# An antibody Fv against a Dillenia turbinata S-protein homolog

The target, an S-protein homolog from Dillenia turbinata: METTLCAMAIVLVFANLGGKAMGDQIQVRIQNQLGEAMNIKIHCQTREKDLGSKVIAKGEEIEWRTISTKQGLPYYCDVEWNEGNGFRFKAFSSSKGGRCQSECFWGIREGGPLLLNQHKGTWDLMPFNPLPV

The starting antibody Fv: VH: EVQLQESGPSLVKPSQTLSLTCSVTGDSDTDDAWSWIRKFPGNKLEYMGYIFPDGRAFYHPSLKSRISITRDTSKNQHYLQLSSVTTEDTATYYCANLDEGYWGEGTLVTVSA VL: DIVLTQSPATLSVTPGDSVSLSCRASQSVLAALHWYQQKSHESPRLLIKYANQLHSGIPSRFSGSGSGTDFTLSINSVETEDFGMYFCQQSLSKTSTFGGGTKLEIK

Here is the predicted structure of the unmutated complex.
Amino acid sequence: METTLCAMAIVLVFANLGGKAMGDQIQVRIQNQLGEAMNIKIHCQTREKDLGSKVIAKGEEIEWRTISTKQGLPYYCDVEWNEGNGFRFKAFSSSKGGRCQSECFWGIREGGPLLLNQHKGTWDLMPFNPLPV
Amino acid sequence: EVQLQESGPSLVKPSQTLSLTCSVTGDSDTDDAWSWIRKFPGNKLEYMGYIFPDGRAFYHPSLKSRISITRDTSKNQHYLQLSSVTTEDTATYYCANLDEGYWGEGTLVTVSA
Amino acid sequence: DIVLTQSPATLSVTPGDSVSLSCRASQSVLAALHWYQQKSHESPRLLIKYANQLHSGIPSRFSGSGSGTDFTLSINSVETEDFGMYFCQQSLSKTSTFGGGTKLEIK
């Protein structure tokens, strides 16, 4: 009974997320742009969803679609290549601080993550953190 | 609007552990990283470390043997512990989200016998 | 650690003057250089991120330039509320560091 009544919170969820959730998606792409031909191990996740660890060669990429509205959870990606090199960055955020345009296209370089600014055609260095222990 | 507030004792004796709490309120992104920074007398700022929402932390190597940063996601709080303090640890301690530019008000902690 | 050297240490100006504050890194930080203002008894306030990106809510009289090792914060027509300390911070290396600061004071 209580699970049925709590599950009828479905009405609230569906009413709030109707066509917006399905129509408000954005693609995230992350490409290995290292100068040296090295593989990147990349692991992207939210607090609720884990995309798993993947290895991508130079010029290869991973991609996924996510909800771009404020109900969308931020994605954090741990990136590493050879011994001791790597960082963690926020690959997607629905907050006003996000800088994606029609998509979030990232290039991973030795100096950090770069986000393509589609209006200017430039790759802009974006925030990152040391890999946590 | 996001607000960060540090709390804890303002006076700590040498050799004890300094313990501070950062409380985050407002429309905070609980999935973000939270940092600790301190400002010494004379306006020198020092980055101490951060904690990620998944509980993993990074510590500045100069503090690694004495520092612990932990969190309680259900309370939207994170905690700083600095052990074996000396008078040289006297500083104003801030919690921050450096990526978004949010800083707490800071709390002065004096280490004195 | 990457050392950030700010100059001058103190800059005395009259409101209305335009000023430039320098931050020099001991090695390249690319564009991962940020500027903060801190007034007495207040928390640091982010002004510029990534060398030249004006933070939301910051007046347009503030601007930043530079890349690599040499960075400049410019204030066009200083106002009375602009006096205080200014710090640069680099976020490229694992151990983020701050500069020693420039005090902007009224002449």

In the starting model, the heavy chain faces target R47 and a strand surface bearing Y76, D78 and R88. Both chains meet the target's C-terminal stretch, L125 to V133, and the light chain also reaches target G111. Numbering is sequential along each chain. All structures and binding effects here come from computation, not experiment. Each mutant is built on and compared with the current lead, initially the starting Fv.

## CDR-H1 and CDR-H2

Problem: What does heavy-chain F52->D do in CDR-H2?

Solution: It is predicted to leave stability about unchanged, so the current lead stays. The phenylalanine rests against target Y76 and R88, whereas the aspartate forms a salt bridge with R88. Elsewhere, heavy-chain D32 gains a salt bridge to target K96, and heavy-chain E100 loses one to target K90. The gains and losses may roughly cancel.

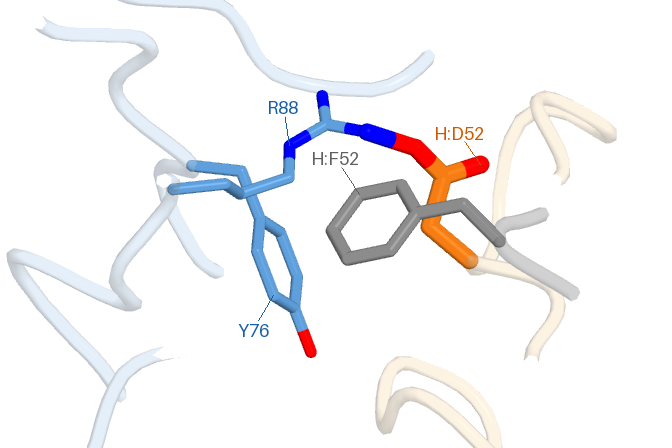
Heavy-chain F52->D beside target Y76 and R88, with the old side chain gray, the new one orange and target residues blue. The close-ups each come from a single predicted structure, whose polar contacts are dashed; the description keeps to bonds found in a majority of the models.

Problem: How does heavy-chain D32->Y/F52->Y, spanning CDR-H1 and CDR-H2, fare?

Solution: The pair is predicted to destabilize the complex severely and is dropped. In the current lead, heavy-chain D32 hydrogen-bonds to target Y76 and pairs with target K90, while F52 lies against target Y76 and R88. The mutant has no reliable binding geometry, so crowding is only a guess, and neither tyrosine can be singled out.

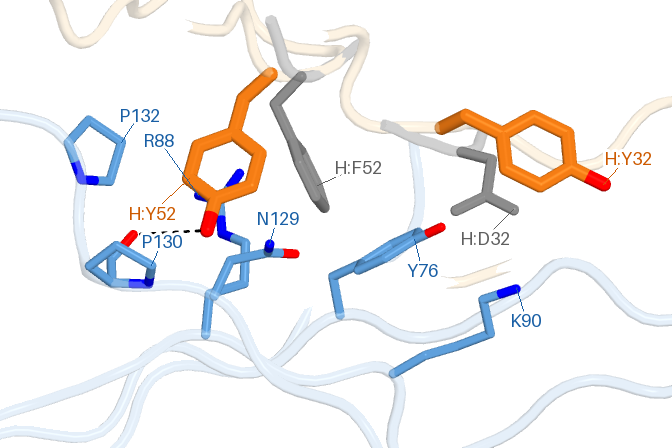
Heavy-chain D32->Y/F52->Y with target Y76, R88, K90 and N129.

Problem: What follows from heavy-chain P53->Y in CDR-H2?

Solution: This mutation is predicted to stabilize the complex, and the mutant becomes the current lead. The proline makes no consistent contact, but the tyrosine packs against target R47 and Y76. An aromatic ring suits both a flat guanidinium group and another ring, which may outweigh the lost salt bridge between heavy-chain E100 and target K90.

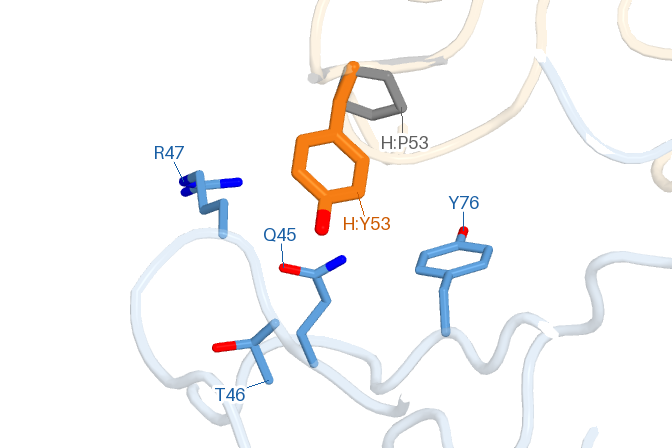
Heavy-chain P53->Y with target Q45, T46, R47 and Y76.

## The light-chain loops and CDR-H3

Problem: Does light-chain A31->L in CDR-L1 change anything?

Solution: Predicted stability hardly moves, and the alanine stays. Both side chains only graze target L125, so the larger one apparently finds little extra surface to bury. A new hydrogen bond from light-chain Q53 to the backbone of target L125 brings no clear gain.

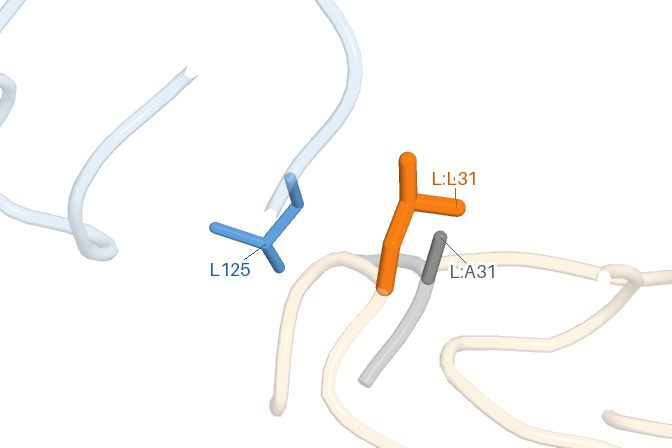
Light-chain A31->L near target L125.

Problem: What happens when heavy-chain D32->H in CDR-H1 is combined with light-chain Y50->R in CDR-L2?

Solution: The complex is predicted to be strongly destabilized, and neither mutation is kept. Heavy-chain D32 has polar contacts with target Y76 and K90, and light-chain Y50 covers target L125, M126 and P127. The mutant cannot be placed with confidence. Arginine may suit that nonpolar stretch poorly, but the histidine could equally be responsible.

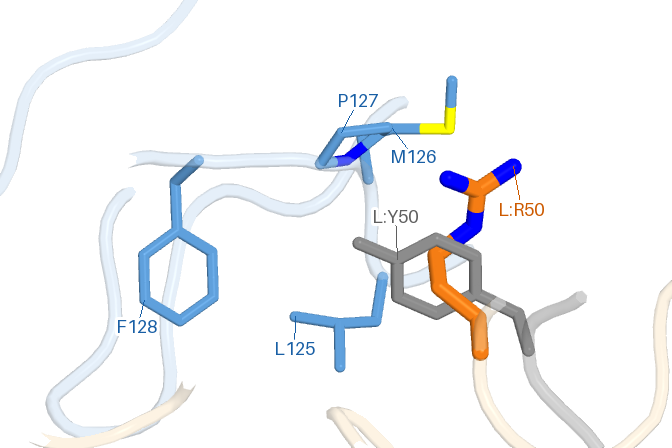
Light-chain Y50->R with target L125, M126, P127 and F128.

Problem: What is the effect of heavy-chain L98->Q/D99->I in CDR-H3?

Solution: Together they are predicted to stabilize the complex, and both enter the current lead. The aspartate only brushes target P127 and N129, whereas the isoleucine packs against target P127 and F128, a plausible match of nonpolar surfaces. Neither residue at heavy-chain 98 contacts the target consistently. Heavy-chain F52 also gains contact with target N129, L131 and P132, while heavy-chain Y50 loses packing on N129 and P130. Neither mutation is tested alone, so the credit belongs to the pair.

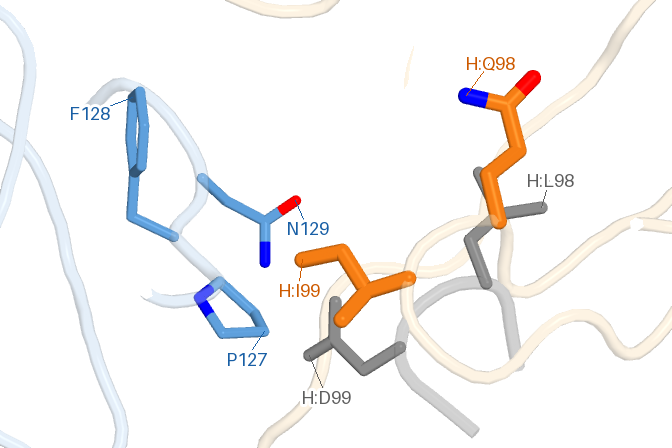
Heavy-chain L98->Q/D99->I with target P127, F128 and N129.

## Around target R47, Y76 and R88

Problem: How does heavy-chain F52->N/Y53->M in CDR-H2 compare with the current lead?

Solution: It is predicted to destabilize the complex and is set aside. The phenylalanine now spans target R88, N129, L131 and P132, of which the asparagine keeps only R88. The methionine reaches target Q45, T46, R47 and Y76, where the tyrosine packs only on R47. Lost contact with the C-terminal stretch may outweigh that wider reach, though the two effects cannot be separated.

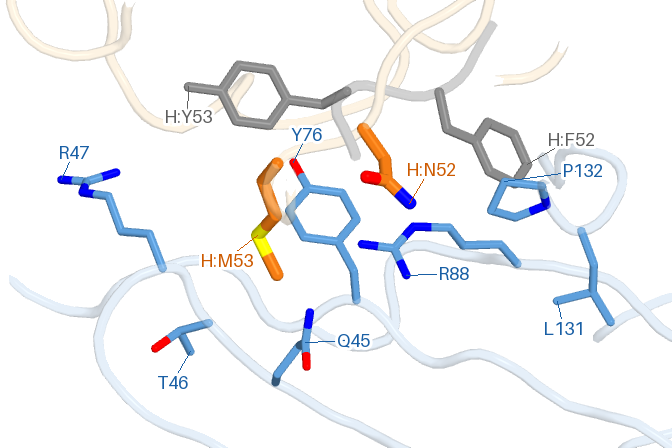
Heavy-chain F52->N/Y53->M with target R47, Y76, R88, L131 and P132.

Problem: What comes of heavy-chain D32->A in CDR-H1?

Solution: The predicted effect is about neutral, and the aspartate is retained. In this lead it only skims target Y76, and the alanine packs against the same ring. The negative charge therefore seems dispensable in this background.

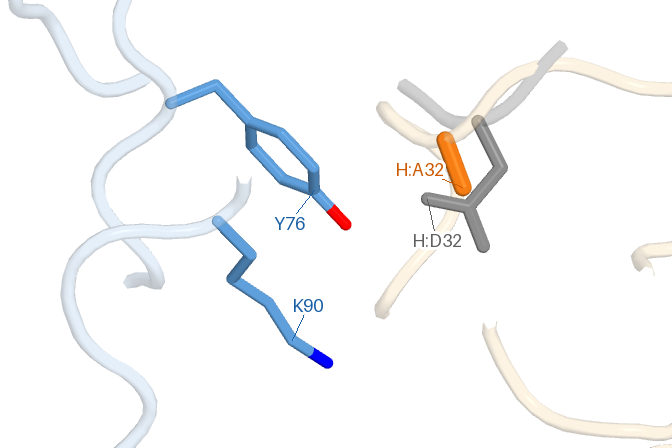
Heavy-chain D32->A with target Y76 and K90.

Problem: What results from heavy-chain F52->Q in CDR-H2 together with light-chain Q53->T in CDR-L2?

Solution: A large destabilization is predicted, so the current lead stands. The mutations remove the ring lying against target R88, N129, L131 and P132, and the glutamine that hydrogen-bonds to the backbone of target L125. Either loss could matter, and the mutant's position is too uncertain to show what replaces them.

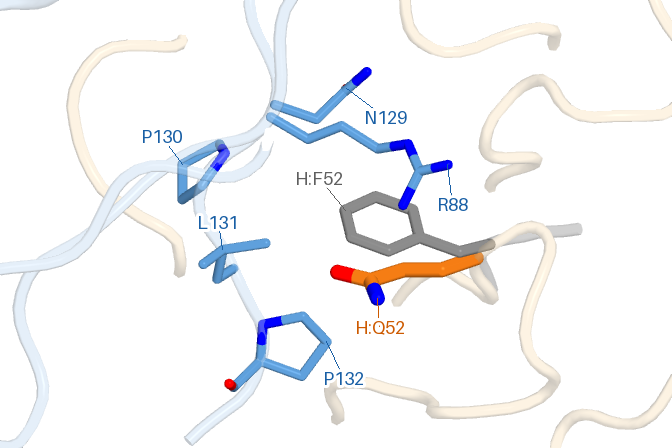
Heavy-chain F52->Q, overlaid on the current lead's pose, with target R88, N129, P130, L131 and P132.

Problem: How does the complex respond to heavy-chain D29->E in CDR-H1?

Solution: It is predicted to be destabilized, and the mutation is discarded. The aspartate lightly touches target R47, while the longer glutamate lies against target P74. Heavy-chain D31 gains a backbone hydrogen bond to target R88, but heavy-chain D54 loses its salt bridge to that arginine. The charge is conserved, so this rearrangement may be the cost.

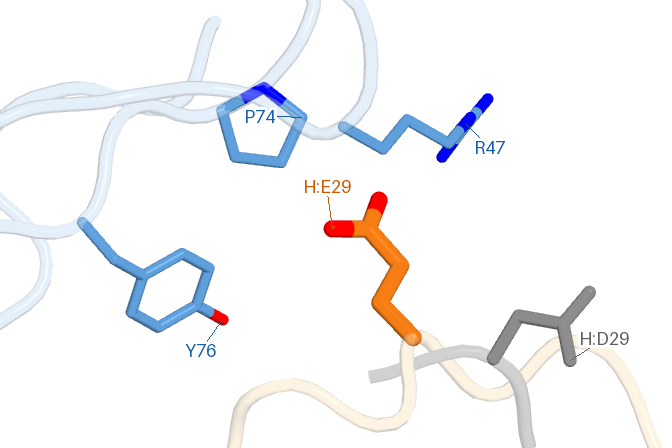
Heavy-chain D29->E with target R47, P74 and Y76.

## CDR-L3

Problem: What does light-chain S96->L do?

Solution: The mutation is predicted to stabilize the complex and is carried into the current lead. The serine has no persistent target contact, whereas the leucine reaches target P130, whose nonpolar ring probably suits an aliphatic partner. Heavy-chain Q98 also gains a hydrogen bond to target N129, which may help, while heavy-chain F52 loses contact with target L131.

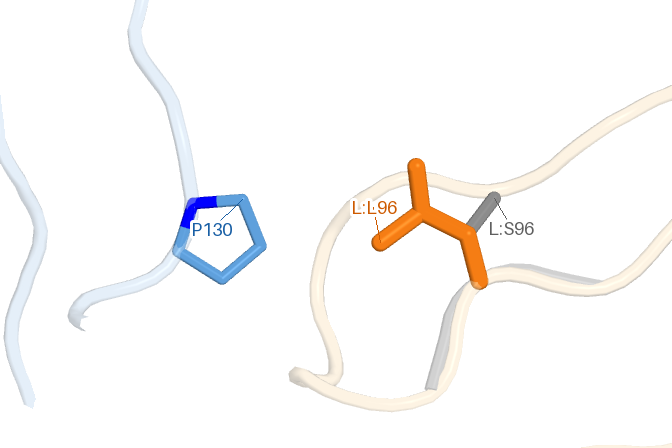
Light-chain S96->L near target P130, with the S96 binder superimposed on the mutant's pose.

Problem: How does light-chain S91->F/L92->Y fare?

Solution: It is predicted to destabilize the complex greatly, and both original residues remain. Each of them only just reaches target P130. The new phenylalanine packs against target F128, while the tyrosine finds no regular partner. These contacts do not explain so large a penalty, though the added bulk might strain the loop.

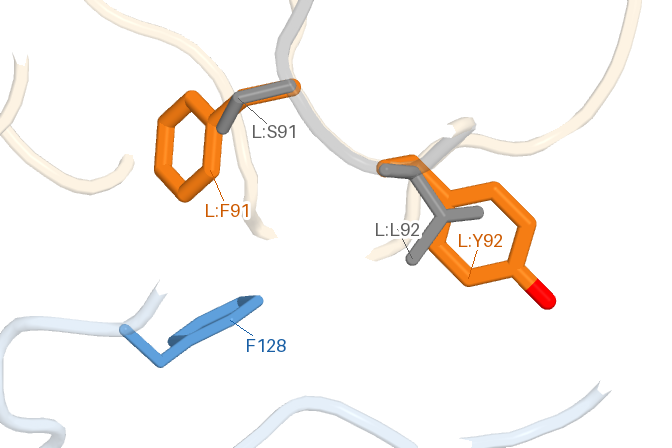
Light-chain S91->F/L92->Y near target F128.

Problem: What about light-chain S91->D alone?

Solution: Here the prediction is a sharp destabilization, and the serine stays. It grazes target P130, and the aspartate makes only glancing contact with target F128 and P130, neither of which can offset a charge. Taken with the previous mutant, this suggests that the position prefers a small, uncharged side chain.

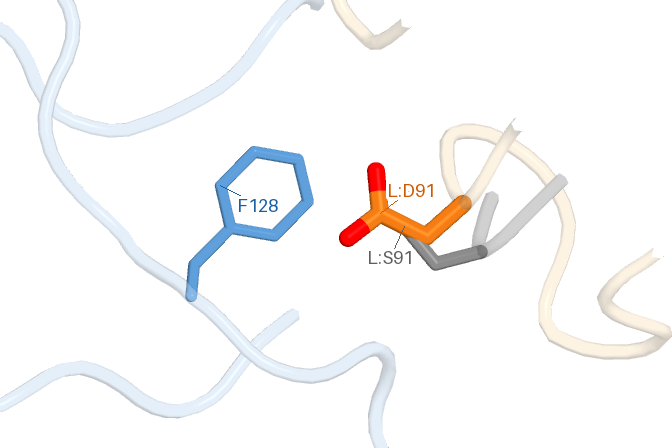
Light-chain S91->D near target F128.

## CDR-H2, CDR-H1 and CDR-L1

Problem: What follows from heavy-chain R56->W in CDR-H2?

Solution: Tryptophan is predicted to destabilize the complex heavily and is not adopted. The arginine forms a salt bridge with target D78, despite lying near the like charge of target R88. The tryptophan instead rests on target P132, and heavy-chain I99 loses its packing against target F128. The salt bridge appears to be worth more than the new ring contact.

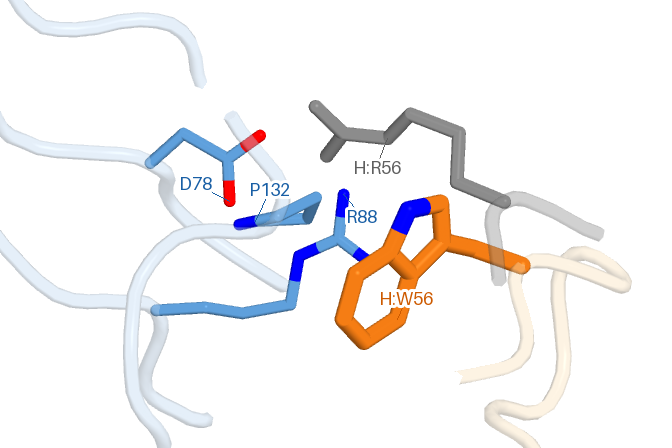
Heavy-chain R56->W with target D78, R88 and P132.

Problem: What is the effect of heavy-chain D31->N in CDR-H1?

Solution: Stability is predicted to stay much the same, leaving the current lead in place. Both residues merely brush target Y76, so the charge seems to contribute little in this lead. Heavy-chain Q98 and I99 lose their contacts with target N129 without an evident penalty.

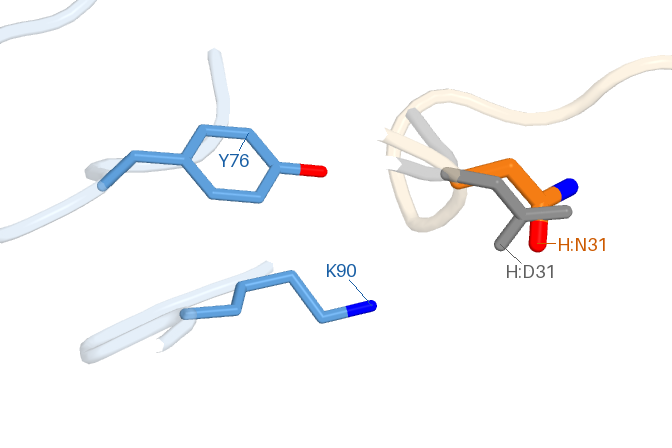
Heavy-chain D31->N with target Y76 and K90.

Problem: And heavy-chain D32->S, in the same loop?

Solution: This mutant is predicted to destabilize the complex markedly and is dropped. The aspartate lightly touches target Y76 and N129, and the serine holds no steady contact, although nearby heavy-chain residues gain some. Alanine is tolerated here in an earlier lead, so lost charge alone is an unconvincing reason. The contacts leave the size of the effect unexplained.

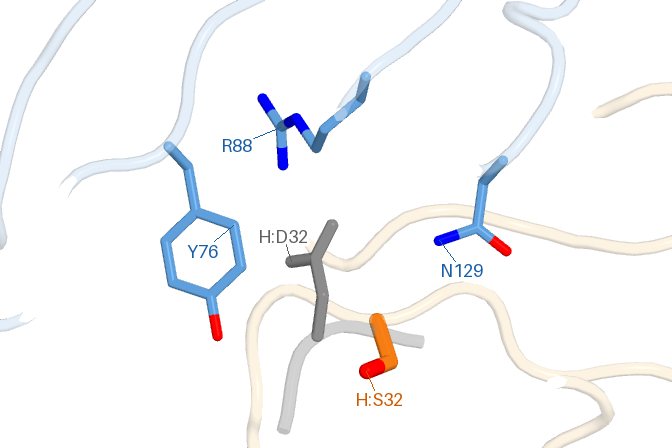
Heavy-chain D32->S with target Y76, R88 and N129.

Problem: What comes of light-chain L30->I in CDR-L1?

Solution: Isoleucine is predicted to stabilize the complex, making this mutant the current lead. The leucine only skims target E110 and G111, while the isoleucine packs against both. The two side chains are isomers, so the gain probably reflects shape, with branching nearer the backbone fitting this loop more closely.

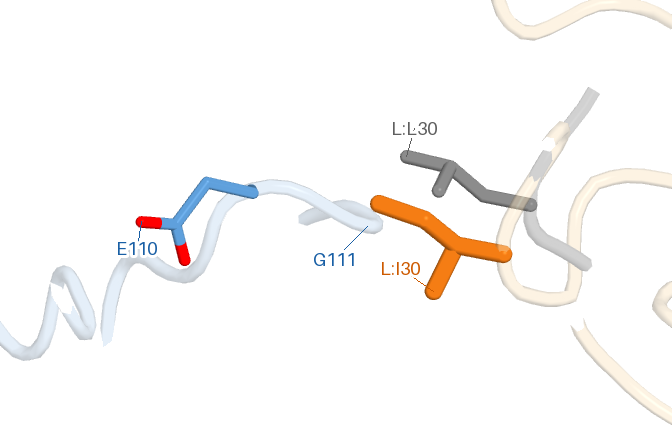
Light-chain L30->I with target E110 and G111.

## What this target wants from a binder

The best design overall carries heavy-chain P53->Y/L98->Q/D99->I and light-chain L30->I/S96->L. It is predicted to form a far more stable complex than the starting Fv, with a confidently modelled interface.

Its sequence: VH: EVQLQESGPSLVKPSQTLSLTCSVTGDSDTDDAWSWIRKFPGNKLEYMGYIFYDGRAFYHPSLKSRISITRDTSKNQHYLQLSSVTTEDTATYYCANQIEGYWGEGTLVTVSA VL: DIVLTQSPATLSVTPGDSVSLSCRASQSVIAALHWYQQKSHESPRLLIKYANQLHSGIPSRFSGSGSGTDFTLSINSVETEDFGMYFCQQSLSKTLTFGGGTKLEIK

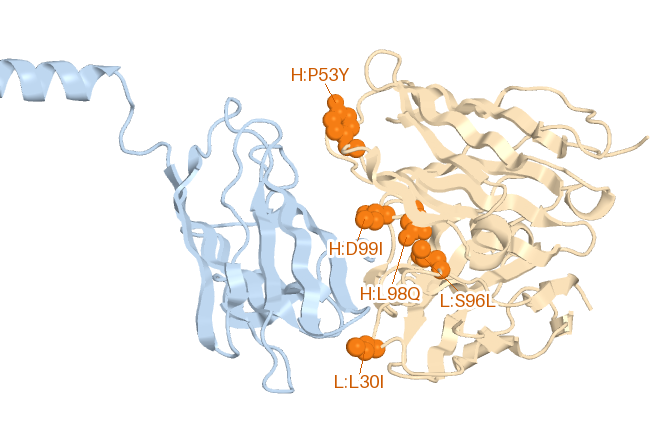
The whole final complex, with the target pale blue, the binder pale orange and side chains that differ from the start as orange spheres.

The predictions favor nonpolar and aromatic cover along the target's C-terminal stretch. Heavy-chain I99 lies against target P127, F128 and N129, light-chain Y50 against L125, P127 and F128, and heavy-chain F52 and F58 against P132. Hydrogen bonds reach the target backbone from light-chain Q53, Y50 and K94 and from heavy-chain Y50. Nearby, beta-branched light-chain I30 suits target E110 and G111. Heavy-chain Y53 and light-chain L96 are each favored when introduced, although neither is among the main contacts of the final model.

On the strands, the predictions favor a positive side chain at heavy-chain 56, paired with target D78. Heavy-chain D32 packs against target Y76 and forms a salt bridge with target R88 in the final model, though alanine is tolerated there earlier. Heavy-chain 52 accepts aspartate in the starting Fv, but no replacement tried improves on phenylalanine.

The predictions argue against tryptophan at heavy-chain 56, serine at heavy-chain 32, glutamate at heavy-chain 29 and aspartate at light-chain 91. Paired aromatics at light-chain 91 and 92, or paired tyrosines at heavy-chain 32 and 52, are also disfavored, as are the other double mutants that replace heavy-chain F52 or light-chain Y50.